# Nanobody substitutions at the interface with an Enterococcus Rep protein

The target is the Initiator Rep protein domain-containing protein from Enterococcus.

Target sequence: MTHSQSKQFGTNQILLKQEGKELLNELNLRISDSTGIHKKSYEKIYLEVRLMTDTIENSNQKKGRISYHIFIVDQWDFSDELGIRLLNFKEQYLNLKK

Starting nanobody sequence: QVQLVESGGALVQPGGSLRLSCAASGFTSRIYLMRWYRQAPGKEREWVAGILNVGDITKYEDSVKGRFTISRDDARNTVYLQMNSLKPEDTAVYYCAKIVVIGGGTIRYYWGQGTQVTVSS

Backbone model:
């Protein structure tokens, strides 16, 4: 791996970490504004996003199961752009762990 | 940079079929949502169908469900809308849009110029 490729990976981690923090802030707002099953769904997503965000910099090949993409694909209103942000976040996180 | 070009619009009789194409150029995103919209004269643009490239997940507006099928071909960088059992109320300019996440989470929309579909006896 060249020097420039290593720097590019570090920059990608910084940008992804910042997106993770922004997603957590938005999910907190949604949790506070919701009740019942919708609140539980947001809380589950929050925990999974937090796990990924907290482990971006760590060279850990294994992580907890991340499953919220199934819910988003099945249940999410595509007019709500948070859904595609959440899908993109998972994909970029998994690419870092390959 | 990113350009979307729709094609395949035509005049067709009720009950007929058309396939619209949306060819993209400029760059490829790993995750994107492609949507077809339509706008009839004097009406607001309305969503018709969408495809998320991850998992090839499709969704349709109720009035076209079962008649329209969205699909994609990454090798050609093209998304299709197969329209069957066409009705006069399907008459509209059809637009494709590509929705991606860029930078630190910014949603970006790219629009095509539209292709005219006319369903008339």
């Amino acid at each position: 791996m060249t020097h420039s490729q290593s720097k590019q990976f570090g920059t990608n981690q910084i940008l992804l970490k910042q997106e993770g923090k922004e997603l957590l802030n938005e999910l907190n707002l949604r949790i506070s504004d919701s009740t019942g099953i919708h609140k539980k769904s947001y809380e589950k997503i929050y925990l999974e996003v937090r796990l990924m965000t907290d482990t971006i910099e760590n060279s850990n090949q294994k992580k907890g199961r991340i499953s919220y993409h199934i819910f988003i694909v099945d249940q999410w209103d595509f007019s709500d752009e948070l859904g595609i942000r959440l899908l993109n976040f998972k994909e970029q996180y998994l690419n870092l762990k390959k | 940079q990113v350009q979307l070009v729709e094609s395949g619009g035509a005049l067709v009789q009720p009950g007929g079929s058309l396939r619209l194409s949306c060819a993209a150029s400029g760059f490829t995103s790993r995750i994107y949502l492609m949507r077809w919209y339509r706008q009839a004269p004097g009406k607001e643009r309305e969503w018709v169908a969408g495809i998320l490239n991850v998992g090839d997940i499709t969704k349709y507006e109720d009035s076209v469900k079962g008649r329209f099928t969205i699909s994609r071909d990454d090798a050609r960088n093209t998304v299709y809308l197969q329209m069957n059992s066409l009705k006069p109320e399907d008459t509209a300019v059809y637009y494709c849009a590509k929705i991606v996440v860029i930078g630190g989470g910014t949603i970006r929309y790219y629009w095509g110029q539209g292709t005219q579909v006319t369903v008339s006896s």

All structures and effects on binding described here are computed, and none has been measured.

## CDR3 and position 33 of CDR1

The first variant changes Ile107 to Gln in the binder's CDR3 (residues are numbered sequentially along each chain). The starting design, which serves as the reference, cannot be placed reliably on the target, so the partners of Ile107 are unknown. The substitution is predicted to be harmful. The variant's placement is also uncertain, and contacts cannot explain why a polar amide fares worse than a branched hydrocarbon. Ile107 stays.

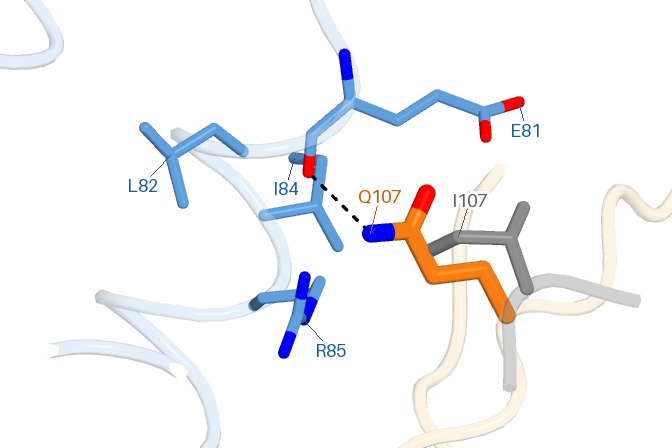
Binder Ile107 to Gln, with the old side chain in gray, the new one in orange and target residues Glu81, Leu82, Ile84 and Arg85 in blue. Each close-up shows one of several predicted models, with close polar atoms joined by dashes; a bond that most other predictions lack is treated as absent in the text.

In the same loop, Gly104 to Arg puts a long, positively charged side chain at a position that has none and whose contacts are undefined. Predicted affinity falls, and the reference is unchanged. No dependable binding geometry emerges. The added bulk, the charge or the loss of glycine's backbone freedom could each be responsible.

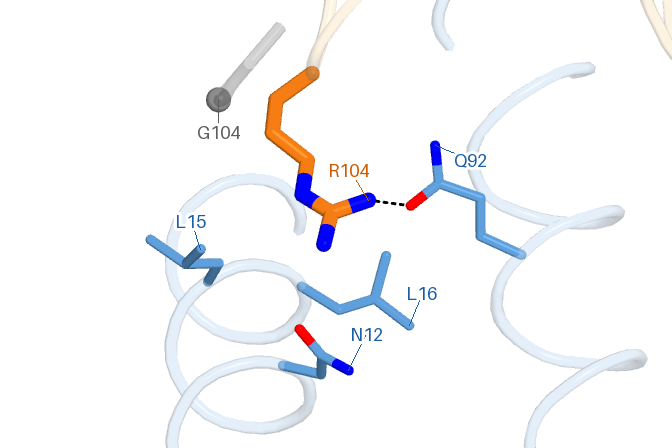
Binder Gly104 to Arg, shown with target Asn12, Leu15, Leu16 and Gln92.

Leu33 to Tyr, in CDR1, exchanges an aliphatic residue with no assignable partners for a larger aromatic one bearing a hydroxyl. The change is predicted to be harmless, with no clear benefit either. How the nanobody sits on the target remains unresolved, so little can be inferred about the ring's surroundings. The reference keeps Leu33.

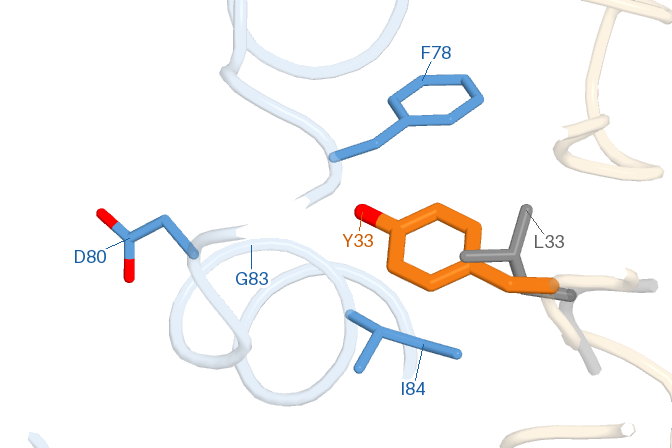
Binder Leu33 to Tyr, shown with target Phe78, Asp80, Gly83 and Ile84.

Near the start of CDR3, Ile99 to Tyr introduces the same aromatic side chain at another position whose contacts are unknown. This substitution is predicted to be harmful and is set aside. The modelled complex is too uncertain to supply a cause, although the ring may be harder to accommodate than isoleucine at the base of the loop.

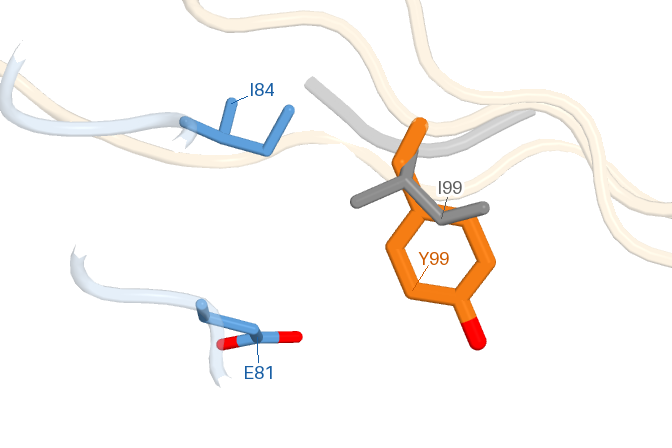
Binder Ile99 to Tyr, shown with target Glu81 and Ile84.

Ile107 to Trp replaces the CDR3 isoleucine, still without established partners, with the largest aromatic side chain. Predicted affinity falls relative to the reference, and Ile107 is retained. No trustworthy contacts can be assigned to the tryptophan. Together with the glutamine result, this suggests that longer side chains suit the position poorly, whether polar or largely hydrophobic.

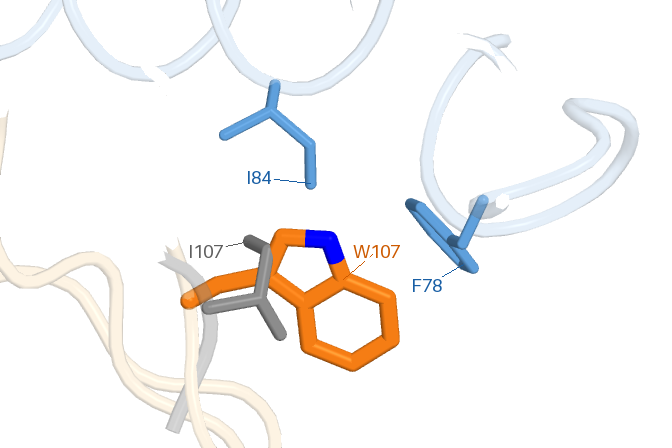
Binder Ile107 to Trp, with the old binder laid onto the new pose and target Phe78 and Ile84 drawn.

Ile107 to Val shortens that same isoleucine by one carbon while keeping the branch next to the backbone. Predicted affinity rises. The nanobody now adopts a credible position on the target, with Val107 resting against the helical target residues Glu81 and Arg85. Both are charged at their tips, but their hydrocarbon stems lie about one helical turn apart and can support a small nonpolar group. Valine probably fits this surface more easily than isoleucine, glutamine or tryptophan. The variant becomes the reference.

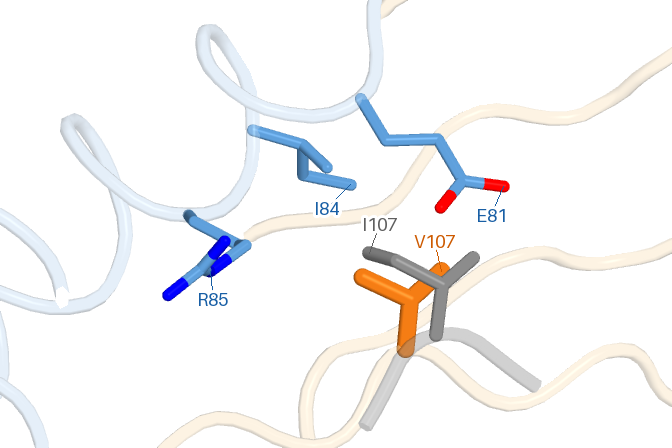
Binder Ile107 to Val, shown with target Glu81, Ile84 and Arg85.

Val100 to Phe enlarges a CDR3 residue that only grazes target Ile84. Predicted affinity is essentially unchanged. Despite its size, the phenylalanine makes the same marginal contact, which suggests that the side chain points mostly away from the target and its extra surface goes unused. Val100 remains in the reference.

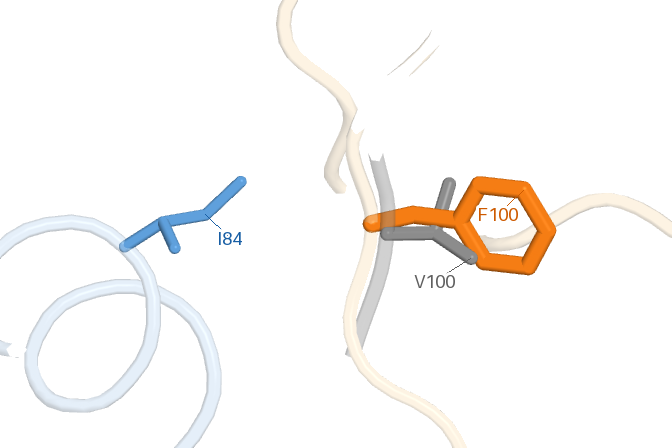
Binder Val100 to Phe, shown with target Ile84.

At the adjacent position, Val101 to Ala trims a side chain that lies against target Ile84, Arg85 and Asn88. Predicted affinity falls sharply, and the complex loses its well-defined arrangement. The two methyl groups of valine probably fill the space between successive turns of the target helix, covering hydrophobic Ile84 in a way that alanine cannot. Val101 is kept.

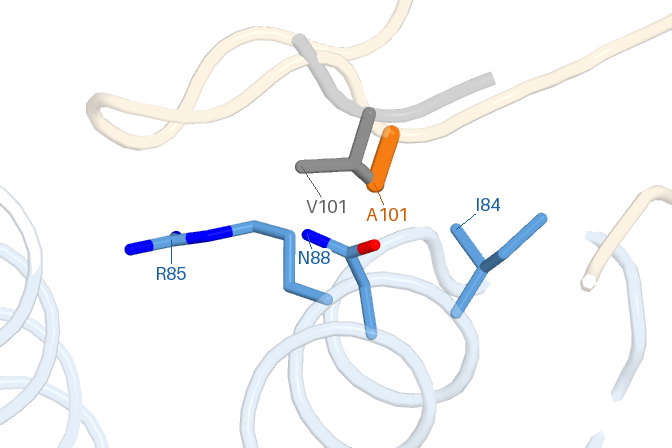
Binder Val101 to Ala, shown with target Ile84, Arg85 and Asn88.

## The binder loops along the target's helical surface

In CDR1, Ile31 to Val removes one carbon from a residue in contact with target Leu87 and Glu91. The substitution is predicted to be helpful. Val31 keeps both partners and adds target Asn88, while Val54 in the binder's CDR2 gains a contact with target Leu87. Because the smaller residue reaches more of the target, a plausible reading is that it lets both loops settle closer to the helix. The reference now carries Val31 together with Val107.

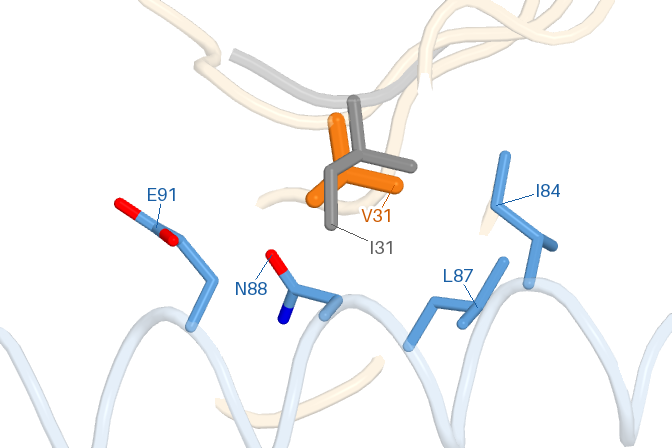
Binder Ile31 to Val, shown with target Ile84, Leu87, Asn88 and Glu91.

Gly104 to Lys adds a flexible, positively charged side chain where CDR3 lightly brushes target Leu15 and Glu19. The change is predicted to be harmful, so glycine stays. The lysine lies along target Gln18 and Glu19, with no salt bridge modelled to the glutamate, and these added contacts do not explain the loss. Since arginine is also unfavorable here, the loop may depend on glycine's flexibility or may tolerate a long cationic side chain poorly.

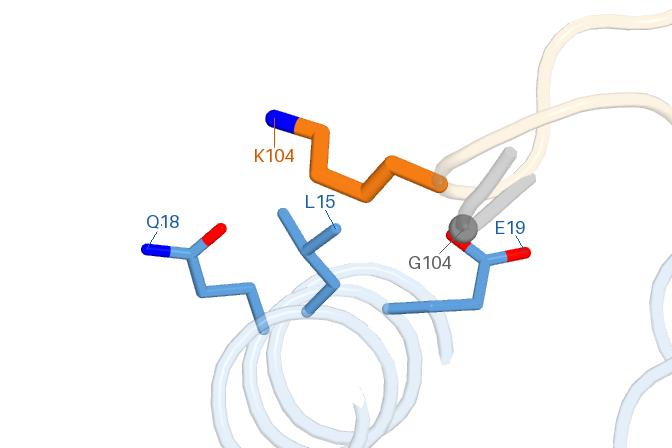
Binder Gly104 to Lys, shown with target Leu15, Gln18 and Glu19.

Leu52 to Thr places a shorter, more polar residue in CDR2, where leucine touches both Phe78 in a target loop and Leu87 on the target helix. A large fall in predicted affinity follows, and the variant cannot be positioned with confidence. Leucine probably bridges these two hydrophobic residues, whereas threonine would have less reach and would bring a hydroxyl into a nonpolar patch. The reference retains Leu52.

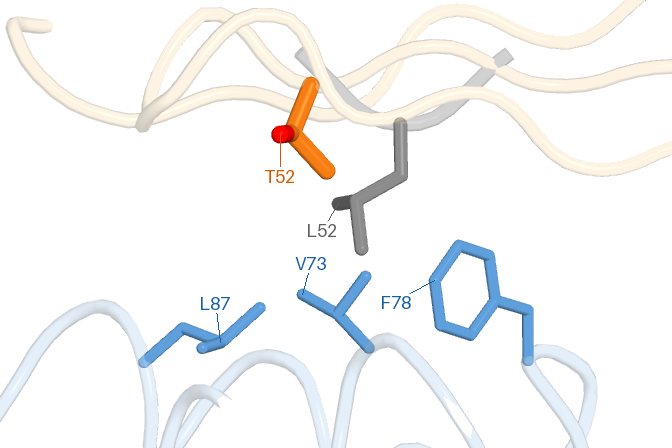
Binder Leu52 to Thr, shown with target Val73, Phe78 and Leu87.

Val107 to Ala reduces the CDR3 side chain resting on target Glu81 and Arg85 to a single methyl group. This is predicted to be very harmful, and the binding geometry again becomes uncertain. Alanine is likely too short to cover the stems of the two target residues. With isoleucine, glutamine and tryptophan also less favorable, the position appears to have a narrow size preference centered on valine, which is kept.

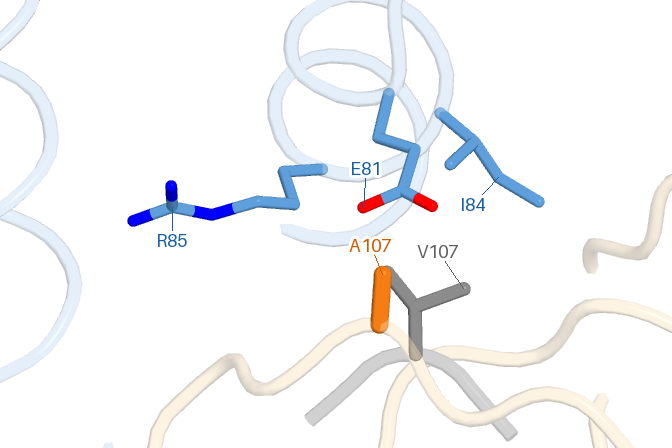
Binder Val107 to Ala, shown with target Glu81, Ile84 and Arg85.

Val31 to Asn substitutes a polar amide of broadly similar size for the CDR1 residue that meets target Leu87, Asn88 and Glu91. Predicted affinity falls steeply, and no reliable contacts can be read from the complex. Although two of those target residues are polar, the better results with valine and isoleucine suggest that this site favors nonpolar packing. An amide buried beside Leu87 would shed water without necessarily finding new hydrogen bonds. Val31 stays.

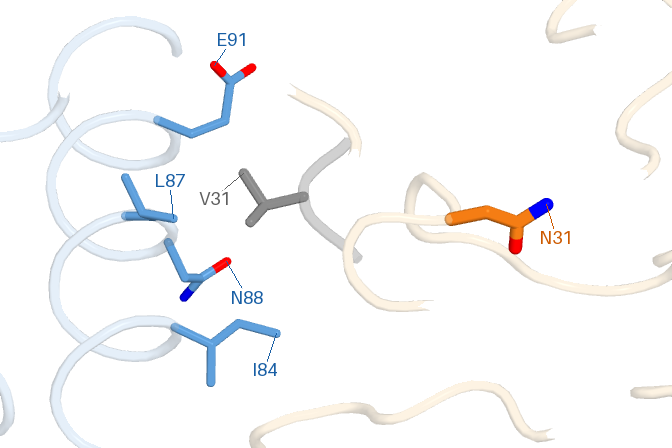
Binder Val31 to Asn, with the variant laid onto the reference's pose and target Ile84, Leu87, Asn88 and Glu91 drawn.

## The patch around target Val73 and Phe78

Ile57 to Pro introduces a cyclic residue into CDR2, at a position that leans on target Val73 and Phe78. Predicted affinity rises. Proline touches the same two residues, so the contacts alone do not account for the gain. Its ring restricts the backbone and may hold the loop in a shape suited to the target while still offering a nonpolar surface. Pro57 joins Val31 and Val107 in the reference.

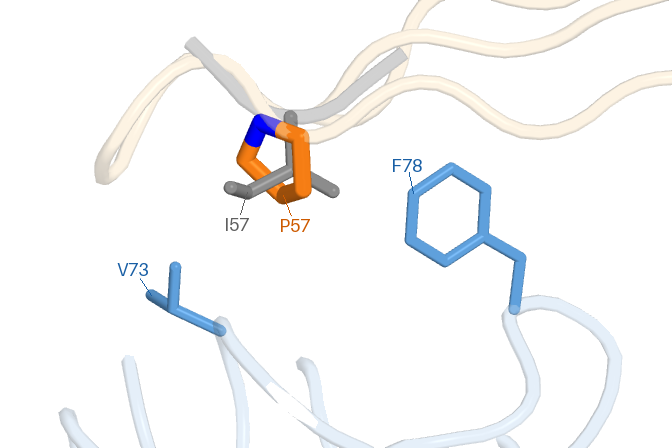
Binder Ile57 to Pro, shown with target Val73 and Phe78.

Also in CDR2, Val54 to Ile adds one carbon to a side chain that contacts target Val73 and Leu87. The substitution is predicted to be harmless but brings no advantage, and it is not carried forward. Ile54 still meets Val73 and no longer meets Leu87. The position seems to accept either branched residue, and its contact with Leu87 may be dispensable.

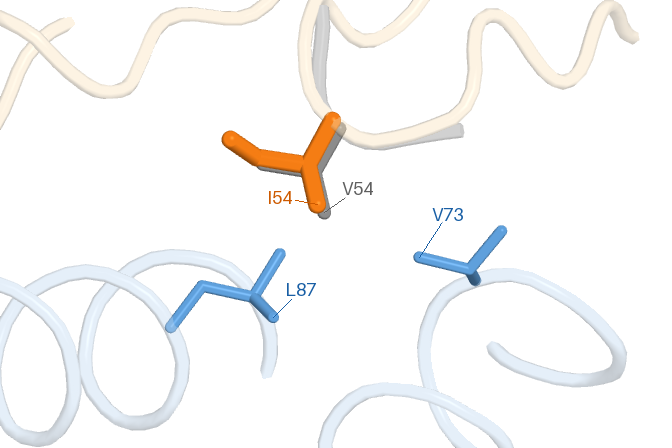
Binder Val54 to Ile, shown with target Val73 and Leu87.

Leu33 to Ile moves the branch point of the CDR1 side chain that sits against target Phe78, without changing its size. Predicted affinity falls. Ile33 keeps Phe78 and adds target Ile84, and binder Arg35 gains a hydrogen bond to the backbone of Phe78. Elsewhere, however, binder Val31 parts from target Asn88 and binder Val54 from target Leu87. The altered branching may shift the nanobody so that the lost packing outweighs the gains, although no single contact can be held responsible. Leu33 is retained.

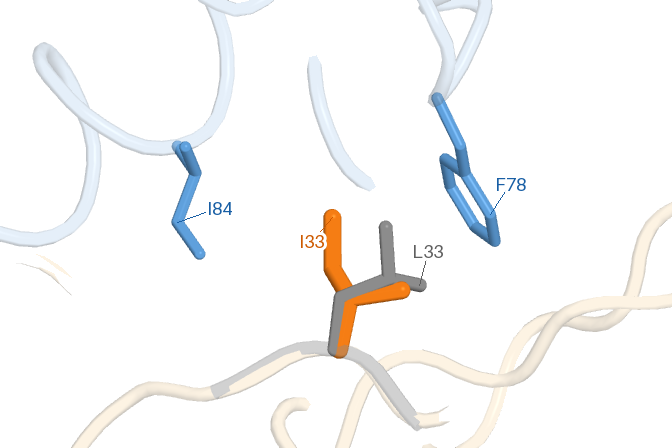
Binder Leu33 to Ile, shown with target Phe78 and Ile84.

## The interface as a whole

The best design of the series combines Ile31 to Val, Ile57 to Pro and Ile107 to Val. Its predicted affinity is far higher than that of the starting design, and its interface is modelled with moderate confidence.

Final nanobody sequence: QVQLVESGGALVQPGGSLRLSCAASGFTSRVYLMRWYRQAPGKEREWVAGILNVGDPTKYEDSVKGRFTISRDDARNTVYLQMNSLKPEDTAVYYCAKIVVIGGGTVRYYWGQGTQVTVSS

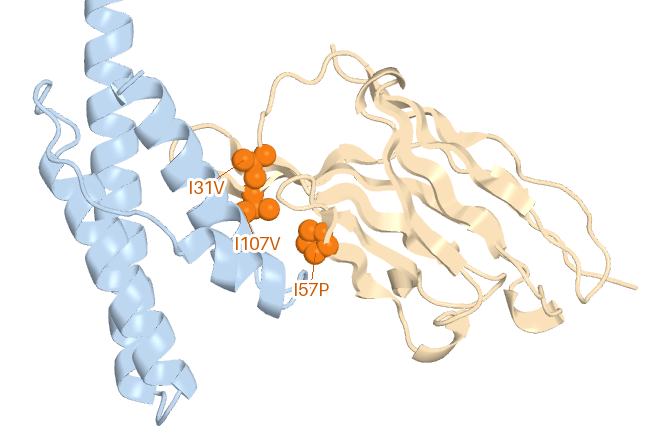
The whole final complex, with the target in pale blue, the binder in pale orange and the side chains that differ from the start as orange spheres.

The predictions favor a binder that lays compact aliphatic side chains along the target helix from Glu81 to Glu91 and over the neighboring Val73 and Phe78. Among the positions varied, binder Val31, Leu52, Val101 and Val107 appear to carry the interface. Valine is favored at 31, against target Leu87, Asn88 and Glu91, and at 107, against target Glu81 and Arg85, and at both sites even isoleucine does less well. Position 101 appears to need more bulk than alanine to cover target Ile84, Arg85 and Asn88, and position 52 a hydrophobic side chain long enough to span target Phe78 and Leu87.

Around this core, the predictions prefer proline to isoleucine at binder position 57 and leucine to isoleucine at 33, while tolerating isoleucine at 54 and phenylalanine at 100. Binder Arg30 forms a modelled salt bridge with target Glu91, and binder Lys59 hydrogen-bonds to the backbone of target Trp76 while lying against Phe78, though no variant tests either residue. The changes to avoid in the binder, on these predictions, are alanine at 101 or 107, the polar replacements tried at 31, 52 and 107, large aromatic rings at 99 or 107, and long, positively charged side chains in place of Gly104.